# Side-chain swaps in a nanobody against a DUF3224 protein

The site on this DUF3224 domain-containing protein from Alteromonadales poses a mixed chemical problem. Its strands display leucine and methionine alongside arginine, glutamine and histidine, with acidic loops nearby. A binder must cover the greasy side chains without stranding polar groups away from water.

Target sequence: MTATGTFEVDLSPQKDEAAPVGRMLIDKTYQGDLVGKGIGQMISKRTDNGVAVYFAIEEFEGTLQGKSGTFTLLHNGKMSAEVQSLDITILEGSASGELTGLTGAMRIIQQDGKHSYELDFEL

Starting nanobody: QWQLVESGGGLVQAGGSLRLSCTASGFTFSNYEMGWYRQTAGNEREWVANIRLFGKTYYADSVKGRFTISRDNAKNTVYLQMNSLKPEDTAVYYCAALQLADMHFSWGQGTPVTVSS

A model of the two together, with the target as the first chain:
Amino acid sequence: MTATGTFEVDLSPQKDEAAPVGRMLIDKTYQGDLVGKGIGQMISKRTDNGVAVYFAIEEFEGTLQGKSGTFTLLHNGKMSAEVQSLDITILEGSASGELTGLTGAMRIIQQDGKHSYELDFEL
Amino acid sequence: QWQLVESGGGLVQAGGSLRLSCTASGFTFSNYEMGWYRQTAGNEREWVANIRLFGKTYYADSVKGRFTISRDNAKNTVYLQMNSLKPEDTAVYYCAALQLADMHFSWGQGTPVTVSS
Repeated sequence: MTATGTFEVDLSPQKDEAAPVGRMLIDKTYQGDLVGKGIGQMISKRTDNGVAVYFAIEEFEGTLQGKSGTFTLLHNGKMSAEVQSLDITILEGSASGELTGLTGAMRIIQQDGKHSYELDFEL
Repeated sequence: QWQLVESGGGLVQAGGSLRLSCTASGFTFSNYEMGWYRQTAGNEREWVANIRLFGKTYYADSVKGRFTISRDNAKNTVYLQMNSLKPEDTAVYYCAALQLADMHFSWGQGTPVTVSS
């Protein structure tokens, strides 16, 4: 099954002198087939040869096509001169309420300041 | 509308200097890592330098000690100061704004740099 829609996102970089990696808070508001909020924490690193990686855990709370619950999204992003990739998957076992047993993967598309998502899921 | 516009390219003799600028609009510039890449005809783009949100910088080995990346968040601008230029630095230079957390991948149109002997 496929859920689609848009989201608004607010990114808050976190300066943390003790942290070995970059940190950012992610605050999303979802519209469309997902309705609700996503709150995420990101860590990131760039190597001296120009490869960058980003990982995040995002907690969603709201509805998926009218079904209420929560679930966790895992982000795994990589960037170099040759490759840019972003994998976003639902953490198995994380879903609650009417979404219990939810699995899937999300793609994000940005176009002219607008963010869209496509969630391929099983429930 | 999200845009990156490079400027400052041109013709310079070997050993000379150029300063490239890239001005951004349509997004919150201070939340993005900024970078410079370069490309010659028939080749893939080569990474040159990056500057992170709080100012940490990274350089390709081929430009370390000669090139300096900097940013001015008040002007939404990233710079590449290129010193001690060599003929092998001849390329089209591209500015990039990068943030995977919101899937922003933005490239400028490029500014050509030619370094002559």

All structures and changes in binding here are computed, not measured. Numbering is sequential along each chain and follows no antibody scheme.

At the start, the binder's CDR3 loop lies against target Leu11, Met24, Met79 and Ile108, while binder Glu33 forms a salt bridge with target Arg46. Each trial modifies the reference, meaning the best design so far, and is compared with it.

## 1. Position 52

In the presence of the swap of arginine 52 to histidine, predicted binding appears diminished. In the reference, this CDR2 arginine hydrogen-bonds to target Ser44. Histidine is shorter and usually neutral, but the variant has no reliable pose, so contacts cannot explain the loss. The starting design stays.

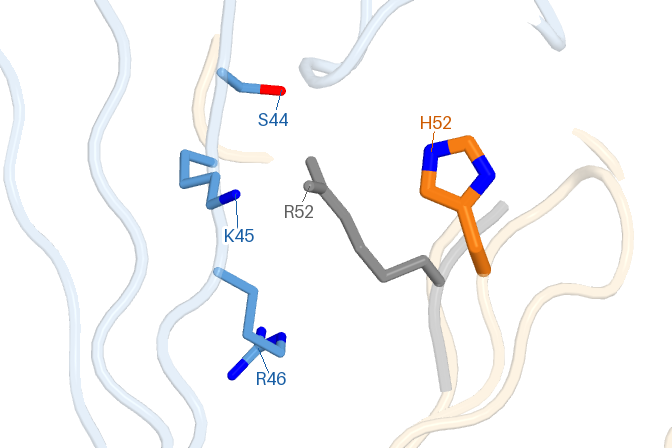
Arginine 52 (gray) to histidine (orange), with target Ser44, Lys45 and Arg46 in blue. Here and below, any dashes link polar atoms that lie close in one sampled model; the text counts only contacts that most of the models share.

## 2. Positions 54 and 104

Swapping phenylalanine 54 to histidine and histidine 104 to serine is predicted to leave the nanobody less able to bind. Binder Phe54 rests against target Pro13, Gln14 and Lys15, and binder His104 hydrogen-bonds to target Gln110. The variant's placement is uncertain, and neither swap can be blamed alone. Both are dropped.

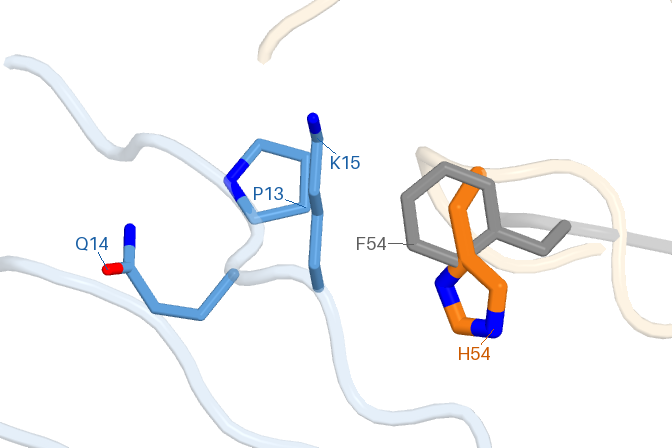
Phenylalanine 54 to histidine, beside target Pro13, Gln14 and Lys15.

## 3. Positions 58 and 101

With tyrosine 58 to leucine and alanine 101 to leucine, modelled recognition of the target is poorer. The CDR2 tyrosine lies against target Arg46 and Thr47, the CDR3 alanine against target Leu11 and Ile26. Losing a ring or crowding a small space could matter, but no dependable structure tests either idea. The reference stands.

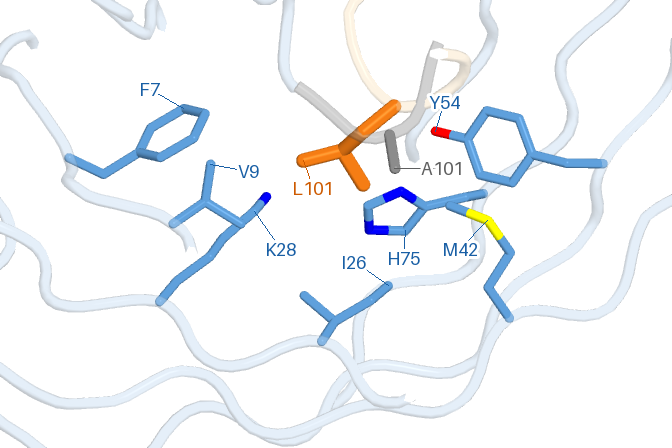
Alanine 101 to leucine, among target Val9, Ile26, Met42 and Tyr54.

## 4. Positions 58 and 102

By the model's reckoning, swapping tyrosine 58 to asparagine and aspartate 102 to methionine gives a weaker binder. The first swap removes the ring beside target Arg46. The second replaces a CDR3 residue that touches target Leu11 and hydrogen-bonds through its backbone to target His115. The new contacts are unresolved, and neither swap is kept.

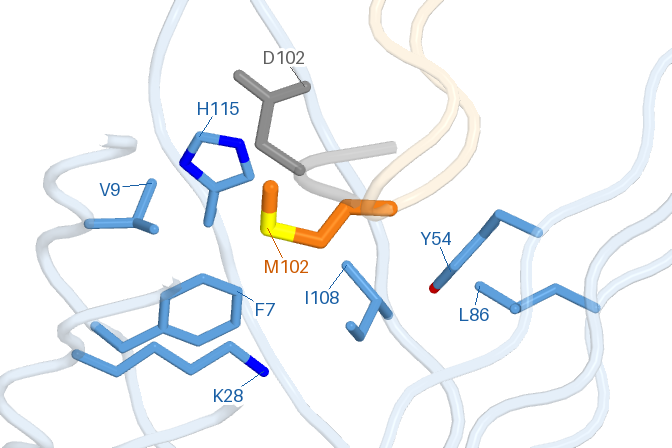
Aspartate 102 to methionine, near target Leu86, Ile108 and His115.

## 5. Positions 50 and 52

For asparagine 50 to arginine with arginine 52 to lysine, we'd expect binding to be far weaker than the reference's. The original CDR2 residues meet target Arg46 and Ser44, respectively. A new positive charge beside that arginine may be repelled, although no trustworthy pose supports this inference. The pair is discarded.

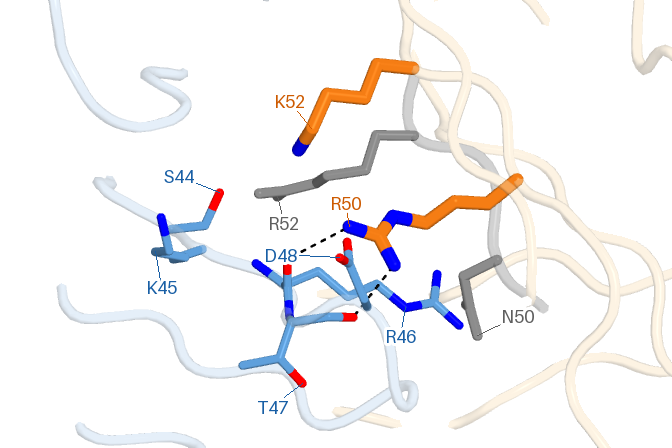
Asparagine 50 to arginine and arginine 52 to lysine, along target Ser44 through Asp48.

## 6. Positions 58 and 98

Once tyrosine 58 to aspartate and leucine 98 to tryptophan are introduced, the computed interaction weakens. Binder Tyr58 adjoins target Arg46, and binder Leu98 adjoins target Met79. An acid could suit arginine, while tryptophan demands much more room, but the variant cannot be placed reliably and the effects cannot be separated. The reference is unchanged.

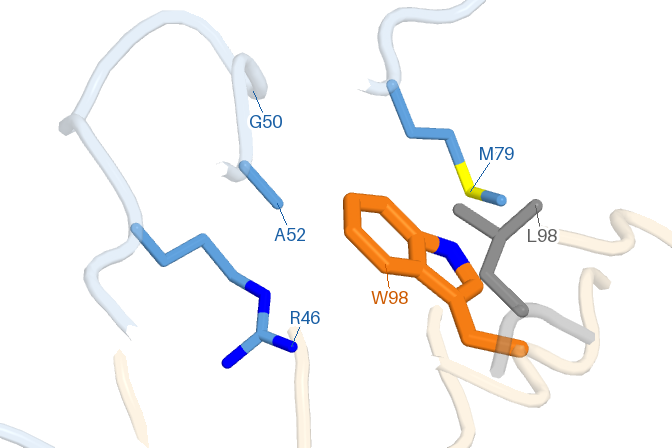
Leucine 98 to tryptophan, near target Arg46, Ala52 and Met79.

## 7. Positions 54 and 99

In the presence of phenylalanine 54 to glycine and glutamine 99 to aspartate, predicted binding appears enhanced. The pose shifts. Where binder Gln99 lies against nonpolar target Leu11 and Met24, Asp99 hydrogen-bonds to target Gln110 and His115, plausibly a better setting for a polar group. Binder Gly54 only grazes target Pro13.

Elsewhere, binder Asn50 gains a hydrogen bond to target Arg46, and binder Leu53 trades target Pro13 for Met24. Neither swap earns sole credit, and both enter the reference.

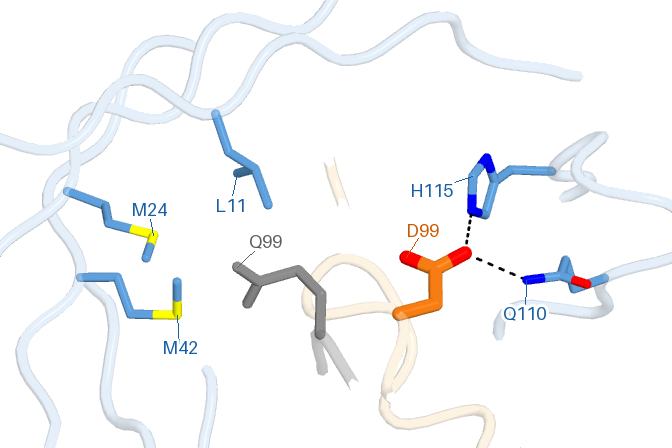
Glutamine 99 to aspartate, with target Leu11, Met24, Gln110 and His115.

## 8. Positions 99 and 105

Swapping aspartate 99 to glutamine and phenylalanine 105 to threonine is expected to leave the nanobody far less able to bind. Binder Gln99 lacks the aspartate's hydrogen bonds and makes only glancing contact. Binder Thr105 hydrogen-bonds to target Gln84 but gives up the ring's packing against that residue and target Met79. Either loss could contribute, and neither swap is kept.

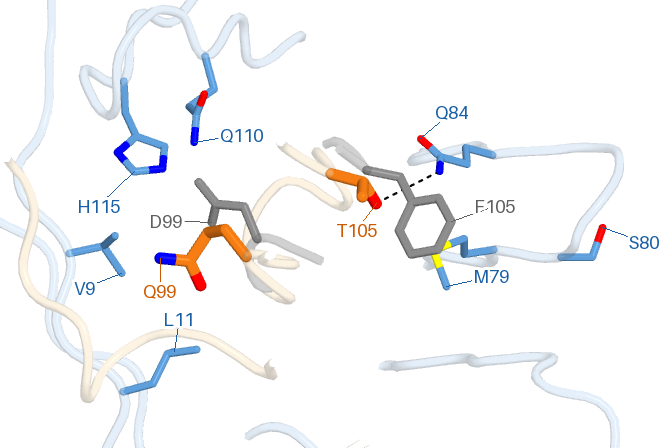
Phenylalanine 105 to threonine and aspartate 99 to glutamine, with target Met79, Gln84, Gln110 and His115.

## 9. Positions 58 and 99

With tyrosine 58 to tryptophan and aspartate 99 to leucine, predicted recognition is poorer. Tryptophan maintains contact with target Arg46. The leucine side chain cannot hydrogen-bond and merely brushes target Val9, Leu11 and His115. Lost polar contacts are a plausible cause, though the swaps are not separated. The reference holds.

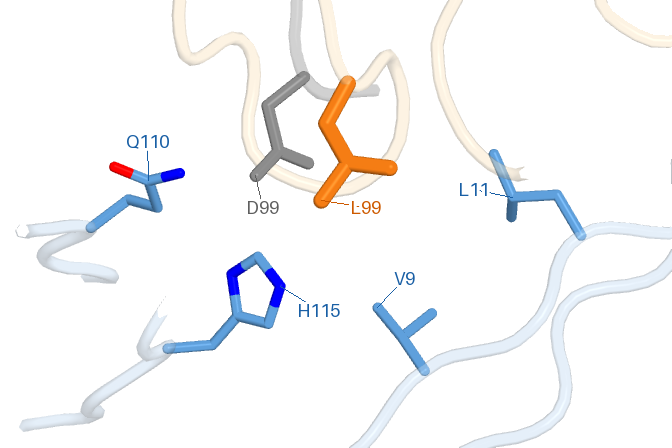
Aspartate 99 to leucine, among target Val9, Leu11, Gln110 and His115.

## 10. Positions 32 and 54

The model rates the variant with tyrosine 32 to phenylalanine and glycine 54 to arginine a weaker binder. In CDR1, Phe32 loses the tyrosine's faint contact with target Gln110 and Gly113. Binder Arg54 adds packing against target Pro13 and Lys15, but brings like charges together, which may offset the added contact. Both swaps are dropped.

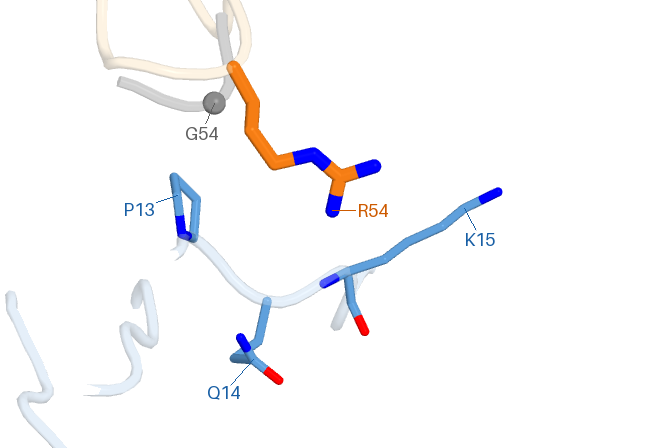
Glycine 54 to arginine, beside target Pro13, Gln14 and Lys15.

## 11. Positions 33 and 101

For glutamate 33 to leucine with alanine 101 to methionine, we'd expect much weaker binding. Leucine cannot reproduce the CDR1 glutamate's salt bridge to target Arg46 or its hydrogen bond to target Tyr54. Methionine adds bulk where alanine sits against target His115. Without a credible pose, both explanations remain inferences. The reference stays.

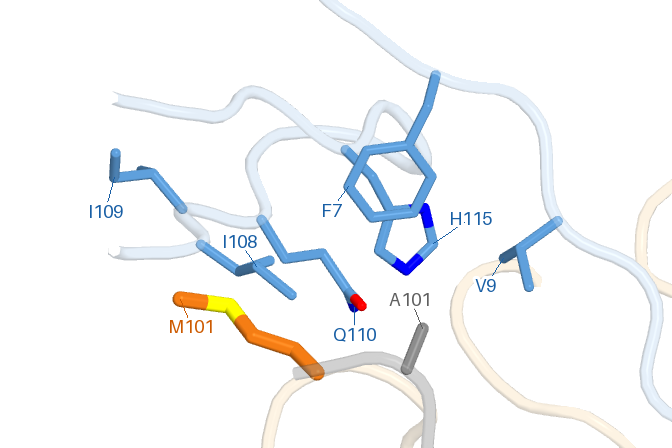
Alanine 101 to methionine, near target Val9, Ile108 and His115.

## 12. Position 104

Once histidine 104 to tyrosine is introduced, the modelled interaction weakens sharply. This CDR3 histidine leans on target Gln110 in the reference. Tyrosine offers a larger ring, but the variant settles into no convincing pose, and the contacts do not explain so large a loss. Histidine is retained.

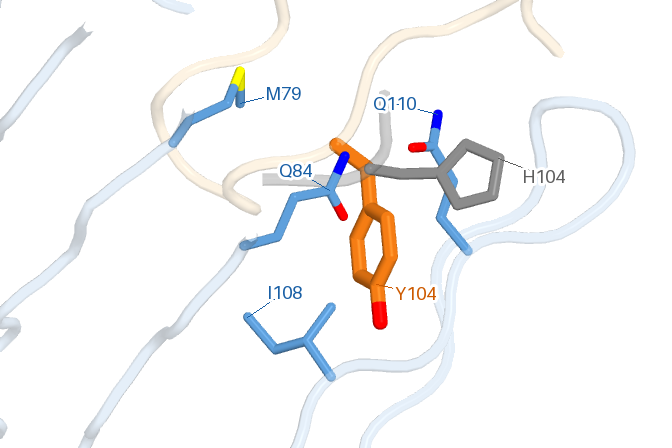
Histidine 104 to tyrosine, with target Met79, Gln84, Ile108 and Gln110.

## 13. Positions 50 and 104

In the presence of asparagine 50 to tryptophan and histidine 104 to tyrosine, predicted binding appears essentially unaffected. Binder Trp50 gives up a hydrogen bond to target Arg46 but packs against both it and target Met79, while binder Glu33 loses its salt bridge. Binder Tyr104 rests on target Gln110. Since tyrosine alone fares badly, tryptophan seems to compensate, perhaps through its wider packing. The reference is unchanged.

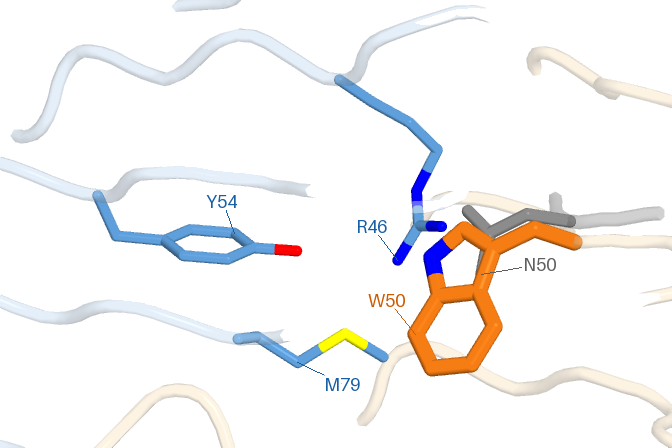
Asparagine 50 to tryptophan, with target Arg46, Tyr54 and Met79.

## 14. Position 99

Swapping aspartate 99 to tyrosine is predicted to leave the nanobody much less able to bind. No reliable pose emerges. A bulky neutral ring probably cannot replace the compact carboxylate that hydrogen-bonds to target Gln110 and His115, in keeping with the glutamine and leucine variants. Aspartate stays.

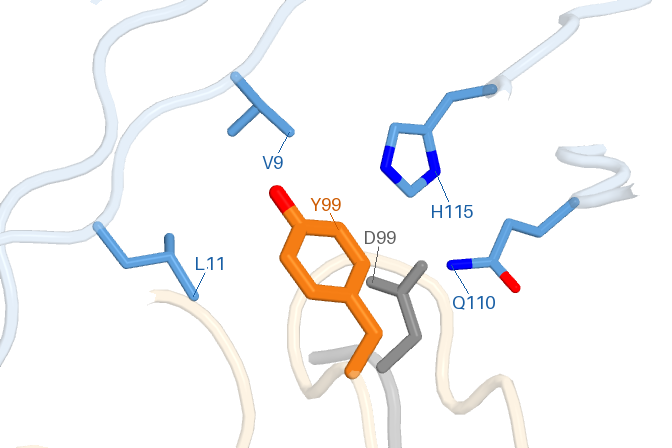
Aspartate 99 to tyrosine, among target Val9, Leu11, Gln110 and His115.

## 15. Positions 33 and 102

With glutamate 33 to arginine and aspartate 102 to tryptophan, computed recognition is far poorer. The first swap reverses the charge facing target Arg46. The second puts a large ring where aspartate fits against target Ile108, Gln110 and His115. Repulsion and crowding are both plausible, though the variant's placement is uncertain. Neither swap is kept.

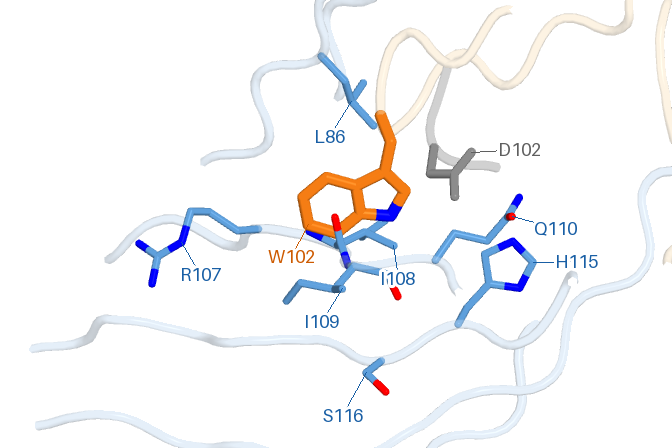
Aspartate 102 to tryptophan, laid onto the reference's pose near target Ile108, Gln110 and His115.

## 16. Positions 52 and 102

By the model's reckoning, swapping arginine 52 to histidine and aspartate 102 to serine gives a stronger binder. Binder His52 exchanges the hydrogen bond to target Ser44 for packing against target Met24. Binder Ser102 keeps only the contact with target Ile108, losing a hydrogen bond to target Gln110.

A small neutral residue may be cheaper to bury there than an acid. Histidine alone hurts in trial 1, but that is before the pose shifts, so serine cannot take sole credit. Both swaps join the reference.

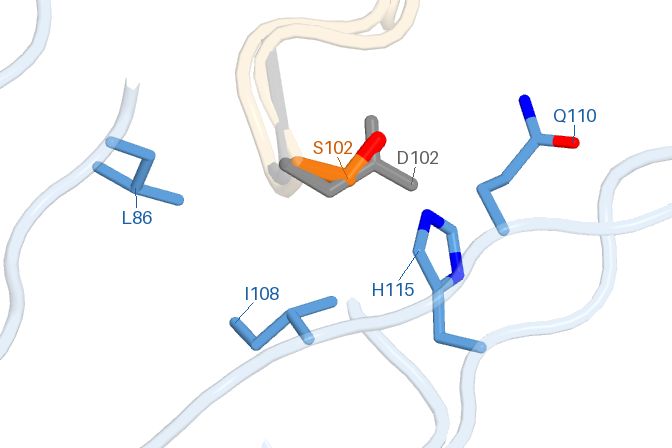
Aspartate 102 to serine, with target Leu86, Ile108, Gln110 and His115.

## 17. Positions 53 and 102

For leucine 53 to glutamine with serine 102 to isoleucine, we'd expect weaker binding than the reference's. Binder Gln53 keeps target Met24 but trades Leu11 for Pro13. Binder Ile102 reaches target Gln110 as well as Ile108, while binder Tyr32 loses its hydrogen bond to that glutamine. Poorer nonpolar cover or crowding may be responsible. The pair is dropped.

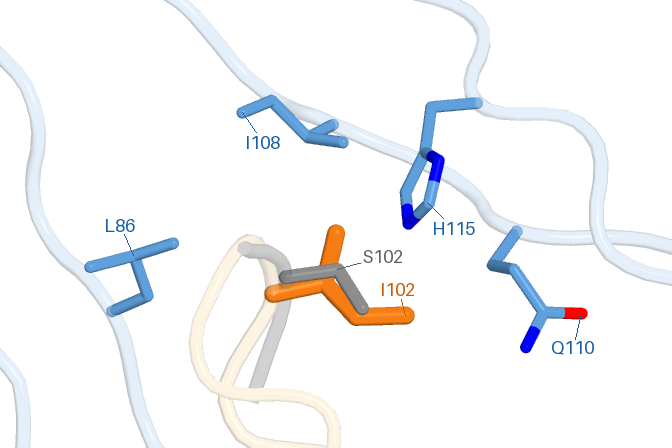
Serine 102 to isoleucine, with target Leu86, Ile108, Gln110 and His115.

## 18. Position 32

Once tyrosine 32 to arginine is introduced, the predicted interaction persists about unaltered. Arginine only skims target Gln110 and Gly113, and the hydrogen bonds from binder positions 32 and 99 to that glutamine disappear. Binder Leu53 gains contact with target Pro13, which may compensate. Tyrosine stays.

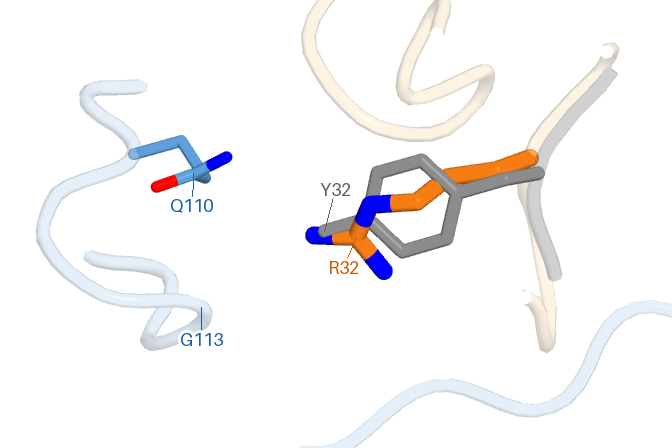
Tyrosine 32 to arginine, near target Gln110 and Gly113.

## 19. Position 58

In the presence of tyrosine 58 to glutamate, modelled binding appears enhanced. Glutamate preserves the packing against target Arg46 and adds a salt bridge, the likely source of the gain. The aspartate in trial 6 has a shorter reach and comes with a second swap on an earlier design. Elsewhere, binder Trp107 gains target Ala81 and binder His52 leaves target Met24. The swap is kept.

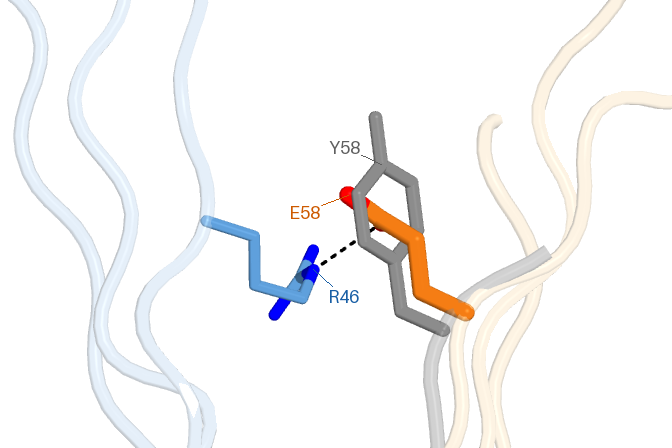
Tyrosine 58 to glutamate, beside target Arg46.

## What this target wants

The best design is that of trial 19, predicted to bind far better than the start, with a confidently modelled interface. It carries His52, Gly54, Glu58, Asp99 and Ser102.

Final nanobody: QWQLVESGGGLVQAGGSLRLSCTASGFTFSNYEMGWYRQTAGNEREWVANIHLGGKTEYADSVKGRFTISRDNAKNTVYLQMNSLKPEDTAVYYCAALDLASMHFSWGQGTPVTVSS

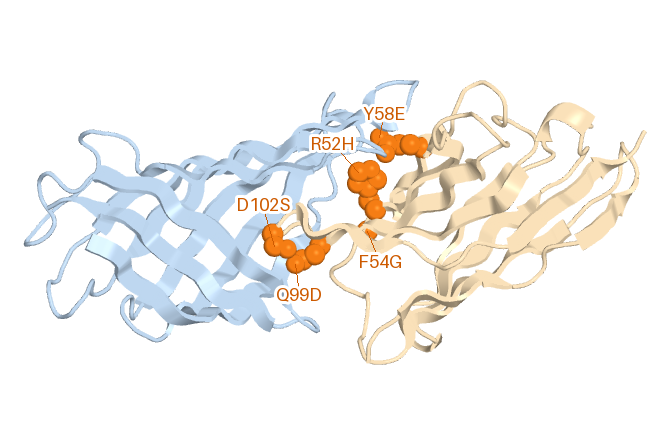
The final complex, with the target pale blue, the binder pale orange and side chains that differ from the start as orange spheres.

The predictions favor acids at two polar anchors. Glutamates at binder positions 33 and 58 pair with target Arg46, and aspartate at binder position 99 hydrogen-bonds to target Gln110 and His115.

Nonpolar side chains cover the surrounding surface in the model. Binder Leu53 and Leu100 lie on target Leu11 and Met24, binder Leu98 on target Tyr54, and binder Met103 and Phe105 on target Met79, though no trial isolates their contributions. Small residues appear preferable at binder positions 54, 101 and 102, on the evidence of paired swaps.

The predictions argue against positive charges facing target Arg46 or Lys15, replacing binder Asp99, adding bulk at binder positions 101 and 102, and placing tyrosine at binder position 104 without a compensating swap.